Side-chain substitutions in a nanobody against YbeY

The starting design was a 121-residue nanobody (VHH) with no reliably predicted position on its target, the endoribonuclease YbeY from the Parcubacteria group.

Target sequence: MPPFTLSTTIKNYPKQIPYETIKNDILGKRYSLSFTLVGKNRAQKINQTTRKKDYAPNVLSFPLDINCGEIVLCPEVARPEAKDFSLTKDGYIAFLFIHGLLHLKGYDHGDTMEKLERRYVSKYSLV

Starting design: QVQLQESGGGLVQPGGSLRLSCAASGRIDGVLASSWFRQAPGKEREFVATASNVTGRTFYADSVQGRFTVSRDNAKNTVYLQMNSLKPEDTAVYYCAILRGSGPYDSERYWGQGTQVTVSS

The two are predicted to dock like this:
């Protein structure tokens, strides 16, 4: 079972972000993660079929089992939001990936998760 | 609620093959994954395979990688486990499970009643 798979239907995403390294740091090498980058229409369809919501989300996390899960991320939705968080477009995409990983690890929104997000963003010099 | 019905278990010789089926009915909207688990006598239930309903990707335990294949027929709401090159160690009750989303960050797993697979010479 591959520990990390990156799949995409889009061409424009930040390729220099060390996705597998960050995933291993947060979830461990034995966790199997499928990371999928999608366009806005596919993100909206996934959100509707899984959560009955009619908008395109920036990121979704699916804890499929104790040692496997999926992150679906939509850069087209994410990029316009980046300046609201004082991050570059690529930095915000990395932040959302970290956010998704922390959800898969079992964290919920709150102070602890925010501290961890800041720690990992700093550790990997993400801007 | 979700009802899951497994079928296809039985007795087979080492090296043989079986195909398990699991039909899902009831409230099946929002399914994130369909999975197989197994439990041998005196052991804890262990993961076997999962098919994602989100991306279509499949995930396998190391002990079955390359021998077992999980697949779905979405029109029939049925998940399958093709088991090849069976070994005595594969002897277990096999359970179908569905992971269903209940909110943005909540999910719940539903279980079938199981089907016995026995691999014996």
């Amino acid at each position: 079972m591959p520990p990390f798979t990156l799949s995409t239907t889009i061409k424009n995403y930040p390729k220099q972000i060390p996705y597998e390294t960050i995933k291993n740091d947060i979830l461990g090498k034995r966790y199997s993660l499928s990371f999928t980058l999608v366009g806005k229409n596919r993100a909206q369809k996934i959100n509707q079929t899984t959560r009955k919501k009619d908008y395109a989300p920036n990121v979704l996390s699916f804890p499929l089992d104790i040692n496997c899960g999926e992150i679906v991320l939509c850069p087209e939705v994410a990029r316009p939001e980046a300046k609201d968080f004082s991050l570059t477009k690529d930095g915000y995409i990395a932040f959302l990936f970290i956010h998704g990983l922390l959800h898969l690890k079992g964290y919920d929104h709150g102070d602890t998760m925010e501290k961890l997000e800041r720690r990992y963003v700093s550790k990997y010099s993400l801007v | 609620q979700v009802q899951l019905q497994e079928s296809g278990g039985g007795l087979v010789q080492p090296g043989g093959s079986l195909r398990l089926s699991c039909a899902a009915s009831g409230r099946i909207d929002g399914v994130l994954a369909s999975s197989w688990f197994r439990q041998a006598p005196g052991k804890e239930r262990e993961f076997v395979a999962t098919a994602s309903n989100v991306t279509g990707r499949t995930f396998y335990a190391d002990s079955v990688q390359g021998r077992f294949t999980v697949s779905r027929d979405n029109a029939k709401n049925t998940v399958y486990l093709q088991m090849n090159s069976l070994k005595p160690e594969d002897t277990a009750v096999y359970y179908c499970a569905i992971l269903r989303g209940s909110g943005p960050y909540d999910s719940e797993r539903y279980w079938g009643q199981g089907t016995q697979v026995t691999v014996s010479s």

All structures and effects on binding described here were computed, not measured. Each trial altered the best design so far, called the reference. Numbering runs sequentially along each chain, not by an antibody scheme, and substituted residues are always the binder's.

Trial 1 changed aspartate 29 to phenylalanine in CDR1, where no contacts could yet be assigned. The variant's predicted engagement with the target faded. Trading a charge for an aromatic ring left the pose unresolved, so contacts offered no explanation.

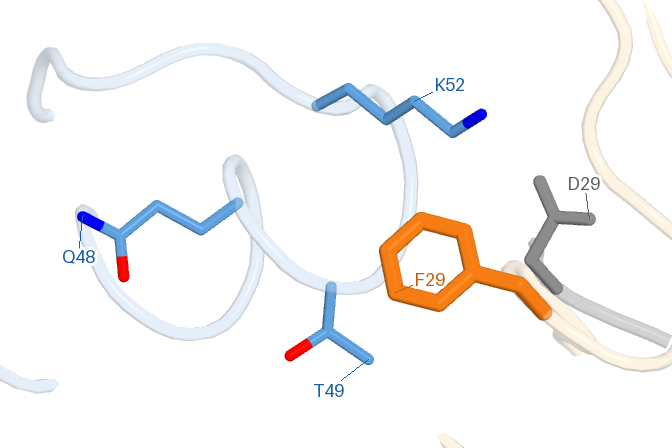
Aspartate 29 to phenylalanine, with the old side chain gray, the new one orange and target Gln48, Thr49 and Lys52 blue. Only one of the repeated predictions is pictured each time, with dashes for its possible hydrogen bonds; the description keeps to bonds found in a majority of the models.

Trial 2 changed serine 52 to alanine and arginine 57 to tyrosine in CDR2, both without known partners. The modelled hold was looser. The binder's placement stayed uncertain, and neither substitution could be blamed alone.

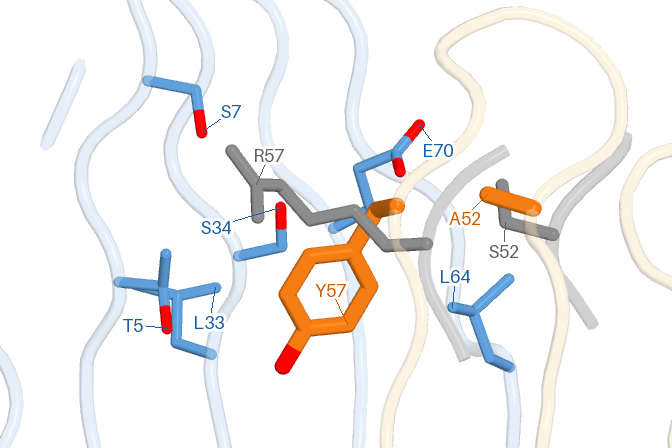
Serine 52 to alanine and arginine 57 to tyrosine, with target Ser7, Ser34 and Glu70.

Trial 3 changed leucine 32, a CDR1 residue with undefined contacts, to isoleucine. Applied to the reference, this was predicted to favor binding, and it was kept. A definite pose emerged, with Ile32 against target Thr50 and Phe62. Branching nearer the backbone may have fitted this patch better or steadied the loop.

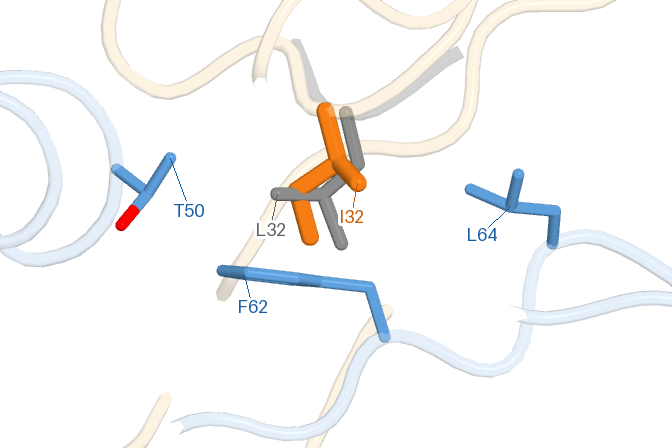
Leucine 32 to isoleucine, with target Thr50, Phe62 and Leu64.

Trial 4 changed aspartate 106, which had no consistent partner, to arginine in CDR3. The expected result was essentially no change in binding, and the reference stood. Arg106 only grazed target Arg51, probably too lightly for the charge reversal to matter.

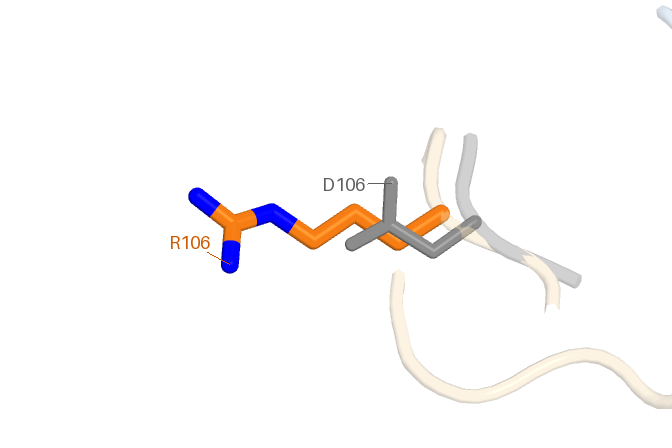
Aspartate 106 to arginine, with no target residue near enough to draw.

Trial 5 changed valine 54 to glutamine in CDR2. The valine lay against target Ile46 and Phe62, and its backbone hydrogen-bonded to target Arg42. Predicted affinity decreased sharply relative to the reference. The pose became uncertain, suggesting that a longer, polar side chain suited this hydrophobic patch poorly.

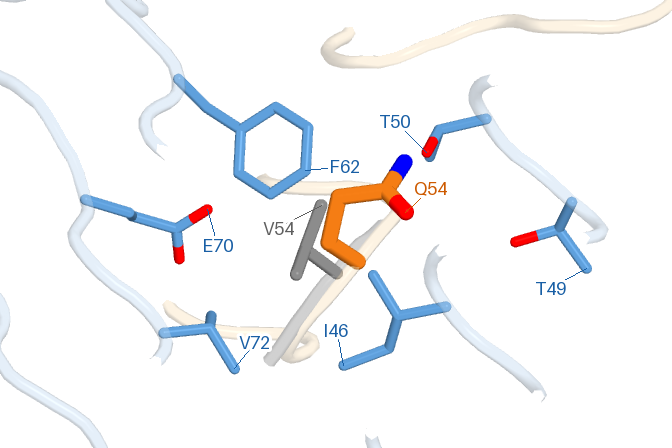
Valine 54 to glutamine, with target Ile46, Phe62 and Val72.

Trial 6 changed proline 104, whose backbone hydrogen-bonded to target Arg51, to glutamate in CDR3. Modelled engagement remained about steady, and proline stayed. Glu104 made the same bond, which plausibly needed no particular side chain, while binder Val54 lost its bond to target Arg42.

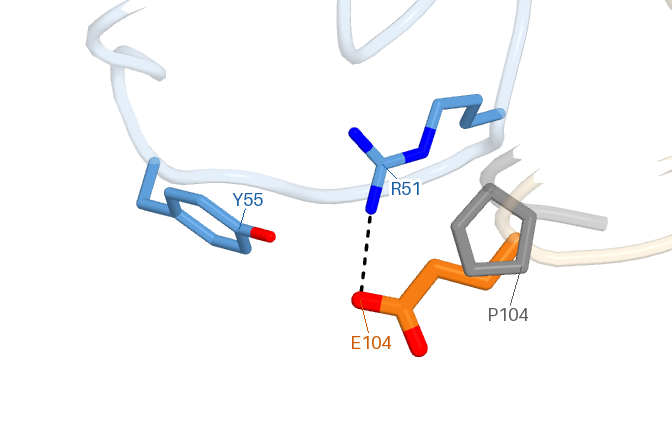
Proline 104 to glutamate, with target Arg51 and Tyr55.

Trial 7 changed serine 52 to asparagine and threonine 55 to serine. Both original residues hydrogen-bonded to target Glu70, and the threonine also rested against it. The computed hold was much looser. No dependable pose remained, perhaps because the hydroxyl pair around the carboxylate was disturbed, though this trial could not separate the substitutions.

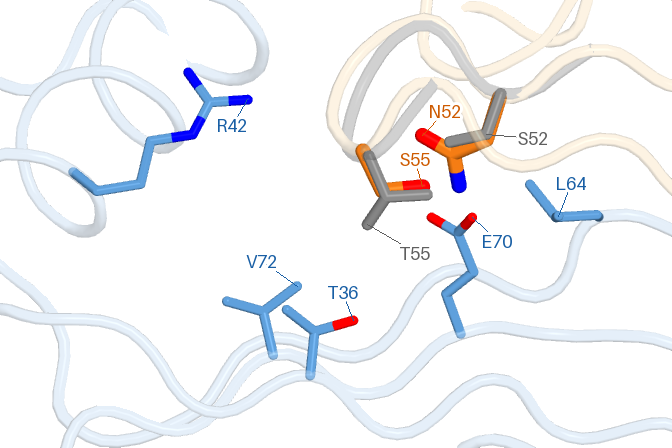
Serine 52 to asparagine and threonine 55 to serine, overlaid on the reference pose, with target Thr36, Arg42 and Glu70.

Trial 8 changed glycine 30 in CDR1 and tyrosine 105 in CDR3 to phenylalanine. The glycine shared a backbone hydrogen bond with target Thr49, and the tyrosine brushed target Arg51. The pair was predicted to be roughly binding-neutral and was not kept. Phe30 met target Thr50, Arg51 and Lys52, and Phe105 met target Ser61, His99 and His103. Binder Asp29 lost its salt bridge to target Lys52, possibly offsetting the added packing.

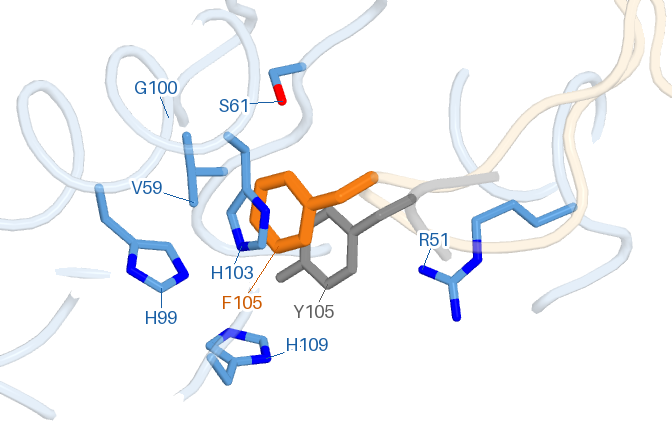
Tyrosine 105 to phenylalanine, with target Ser61, His99 and His103.

Trial 9 changed glycine 103 to lysine and serine 107 to alanine in CDR3. The glycine skimmed target Arg51, and the serine had no regular partner. The expected result was a loss of binding. The variant could not be placed reliably. Lost glycine flexibility or repulsion from Arg51 might have contributed, but neither substitution was tested alone.

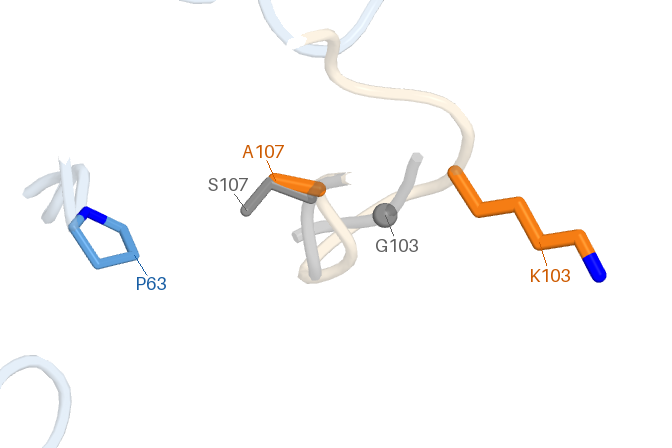
Glycine 103 to lysine and serine 107 to alanine, with target Pro63.

Trial 10 changed glycine 30 to leucine and proline 104 to asparagine. Their backbones had bonded to target Thr49 and Arg51, respectively. Predicted affinity increased, and both substitutions entered the reference. Leu30 lay against target Thr50 and Lys52, Asn104 only brushed target Arg51, and binder Tyr105 settled against that arginine. The added packing may have outweighed the lost bonds.

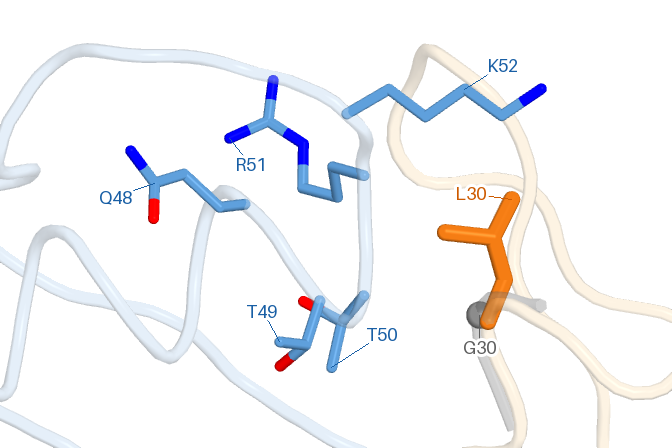
Glycine 30 to leucine, with target Thr49, Thr50 and Lys52.

Trial 11 changed serine 52 to asparagine, serine 102 to threonine, glycine 103 to aspartate and asparagine 104 to tyrosine. Ser52 bonded to target Glu70, and the Gly103 backbone to target Lys53. Ser102 grazed target Thr50 and, like Asn104, target Arg51. Predicted engagement faded severely. The pose was unresolved, and suspicion fell on Asn52, shared with trial 7, although the CDR3 changes could also have hurt.

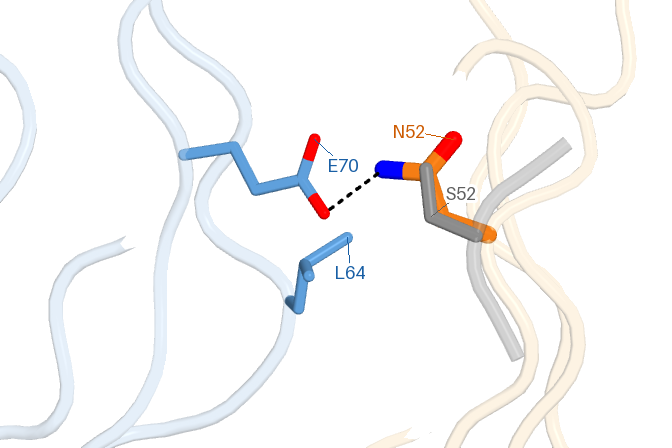
Serine 52 to asparagine, with target Leu64 and Glu70.

Trial 12 changed aspartate 106, still without a steady partner, to arginine in the updated reference. The modelled hold was neither appreciably tighter nor looser, and aspartate stayed. Arginine found no lasting contact either, which probably explained the indifference.

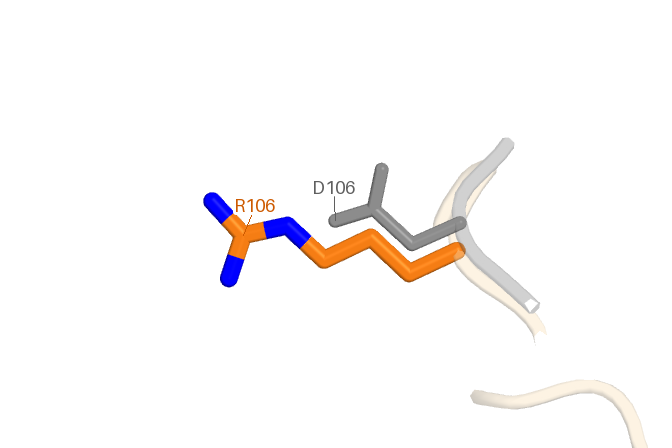
Aspartate 106 to arginine, with no target residue within drawing range.

Trial 13 changed only serine 52, hydrogen-bonded to target Glu70, to asparagine. This was predicted to strongly disfavor binding. The pose again became uncertain, so this substitution alone could have accounted for trials 7 and 11. The larger amide probably could not fit where the short hydroxyl met the carboxylate.

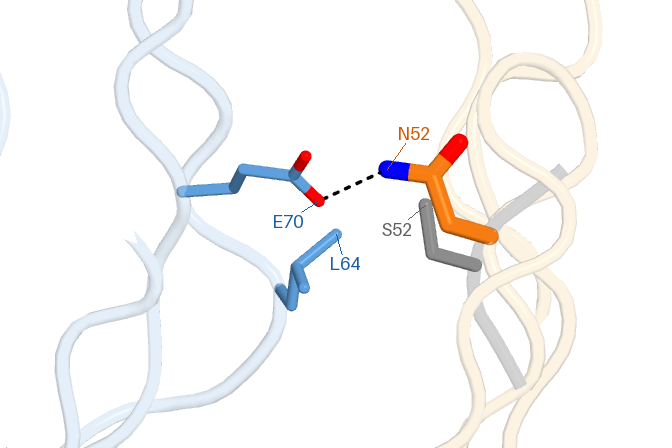
Serine 52 to asparagine, beside target Leu64 and Glu70.

Trial 14 changed arginine 109, hydrogen-bonded to the backbone of target Leu64, to tyrosine in CDR3. The expected result was an improvement in binding, and tyrosine was carried forward. Tyr109 preserved the bond, although binder Val54 lost its bond to target Arg42. A neutral ring may have suited the leucine's surroundings better, but the contacts did not clearly explain the gain.

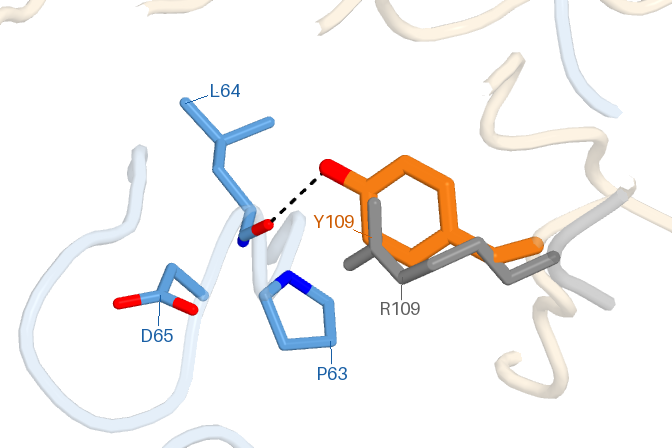
Arginine 109 to tyrosine, with target Pro63, Leu64 and Asp65.

Trial 15 changed isoleucine 32 to threonine, threonine 50 in CDR2 to aspartate, leucine 99 in CDR3 to arginine and tyrosine 105 to phenylalanine. Ile32 touched target Thr50 and Phe62, and Tyr105 touched target Leu60. Leu99 pressed against target Leu64, which binder Thr50 grazed. Computed affinity fell far below that of the reference. No clear pose survived, plausibly because polar and charged groups now faced hydrophobic surface, though no single cause was isolated.

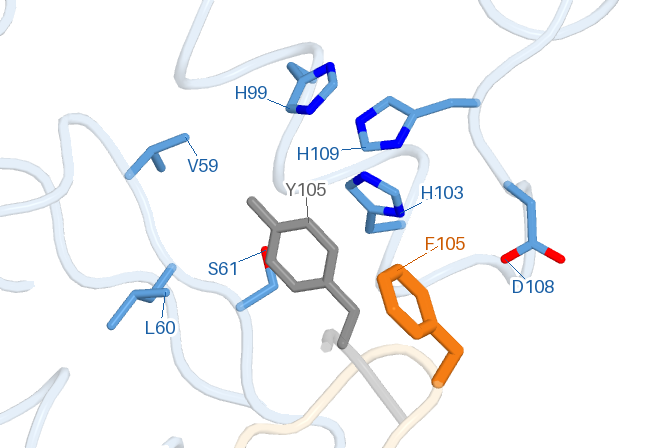
Tyrosine 105 to phenylalanine, overlaid on the reference pose, with target Leu60, His99 and His103.

Trial 16 changed leucine 99, lying against target Leu64, to valine. Predicted engagement faded greatly. Val99 still reached Leu64, but binder Phe59 lost contact with target Cys68 and Glu70, and binder Tyr109 lost its hydrogen bond. Binder Phe37 and Tyr60 gained contacts with target Asp65 and Met1, respectively. The shorter side chain may have shifted the whole binder.

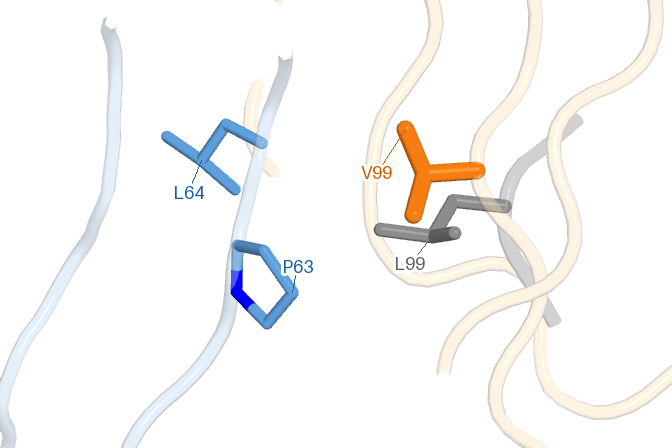
Leucine 99 to valine, with target Pro63 and Leu64.

Trial 17 changed leucine 30 to asparagine and serine 34 to methionine in CDR1, with arginine 100 to lysine and asparagine 104 to glutamate in CDR3. Leu30 touched target Thr50, Arg51 and Lys52, the Asn104 backbone by now bonded to target Arg51, and the others lacked steady partners. The modelled hold was tighter, and all four were kept. Asn30 retained the leucine's contacts, Glu104 hydrogen-bonded to target Tyr55, and Met34 and Lys100 remained unengaged. Binder Val54 regained its bond to target Arg42, while binder Arg57 left target Thr5 and bonded to target Thr36. These polar contacts may have helped, but no substitution could be credited alone.

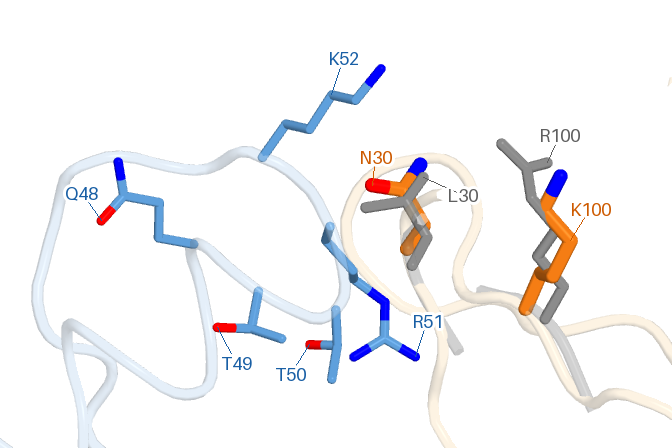
Leucine 30 to asparagine and arginine 100 to lysine, with target Thr50, Arg51 and Lys52.

The trial 17 variant was the best overall, with a confidently modelled interface and far better predicted binding than the start. It carried Asn30, Ile32, Met34, Lys100, Glu104 and Tyr109.

Final design: QVQLQESGGGLVQPGGSLRLSCAASGRIDNVIAMSWFRQAPGKEREFVATASNVTGRTFYADSVQGRFTVSRDNAKNTVYLQMNSLKPEDTAVYYCAILKGSGEYDSEYYWGQGTQVTVSS

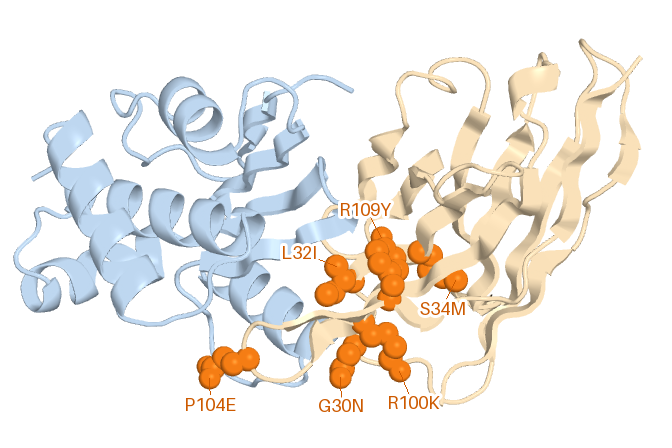
The final complex, with the target pale blue, the binder pale orange and side chains that differ from the start as orange spheres.

The predictions favored a binder that covered target Ile46, Thr50, Phe62 and Leu64 with closely fitting nonpolar side chains: isoleucine at 32, valine at 54 and leucine at 99. Beside these, they favored the small hydroxyls of Ser52 and Thr55 facing target Glu70, and a tyrosine at 109 that both lay against target Leu64 and bonded to its backbone. Binder positions 30, 104 and 106, near the target's basic Arg51 and Lys52, tolerated more variety, with Asn30 and Glu104 supported only as part of a group. The changes most clearly disfavored were asparagine at 52, a long polar glutamine at 54 and a shorter valine at 99, along with a combination that brought polar and charged residues onto the hydrophobic surface.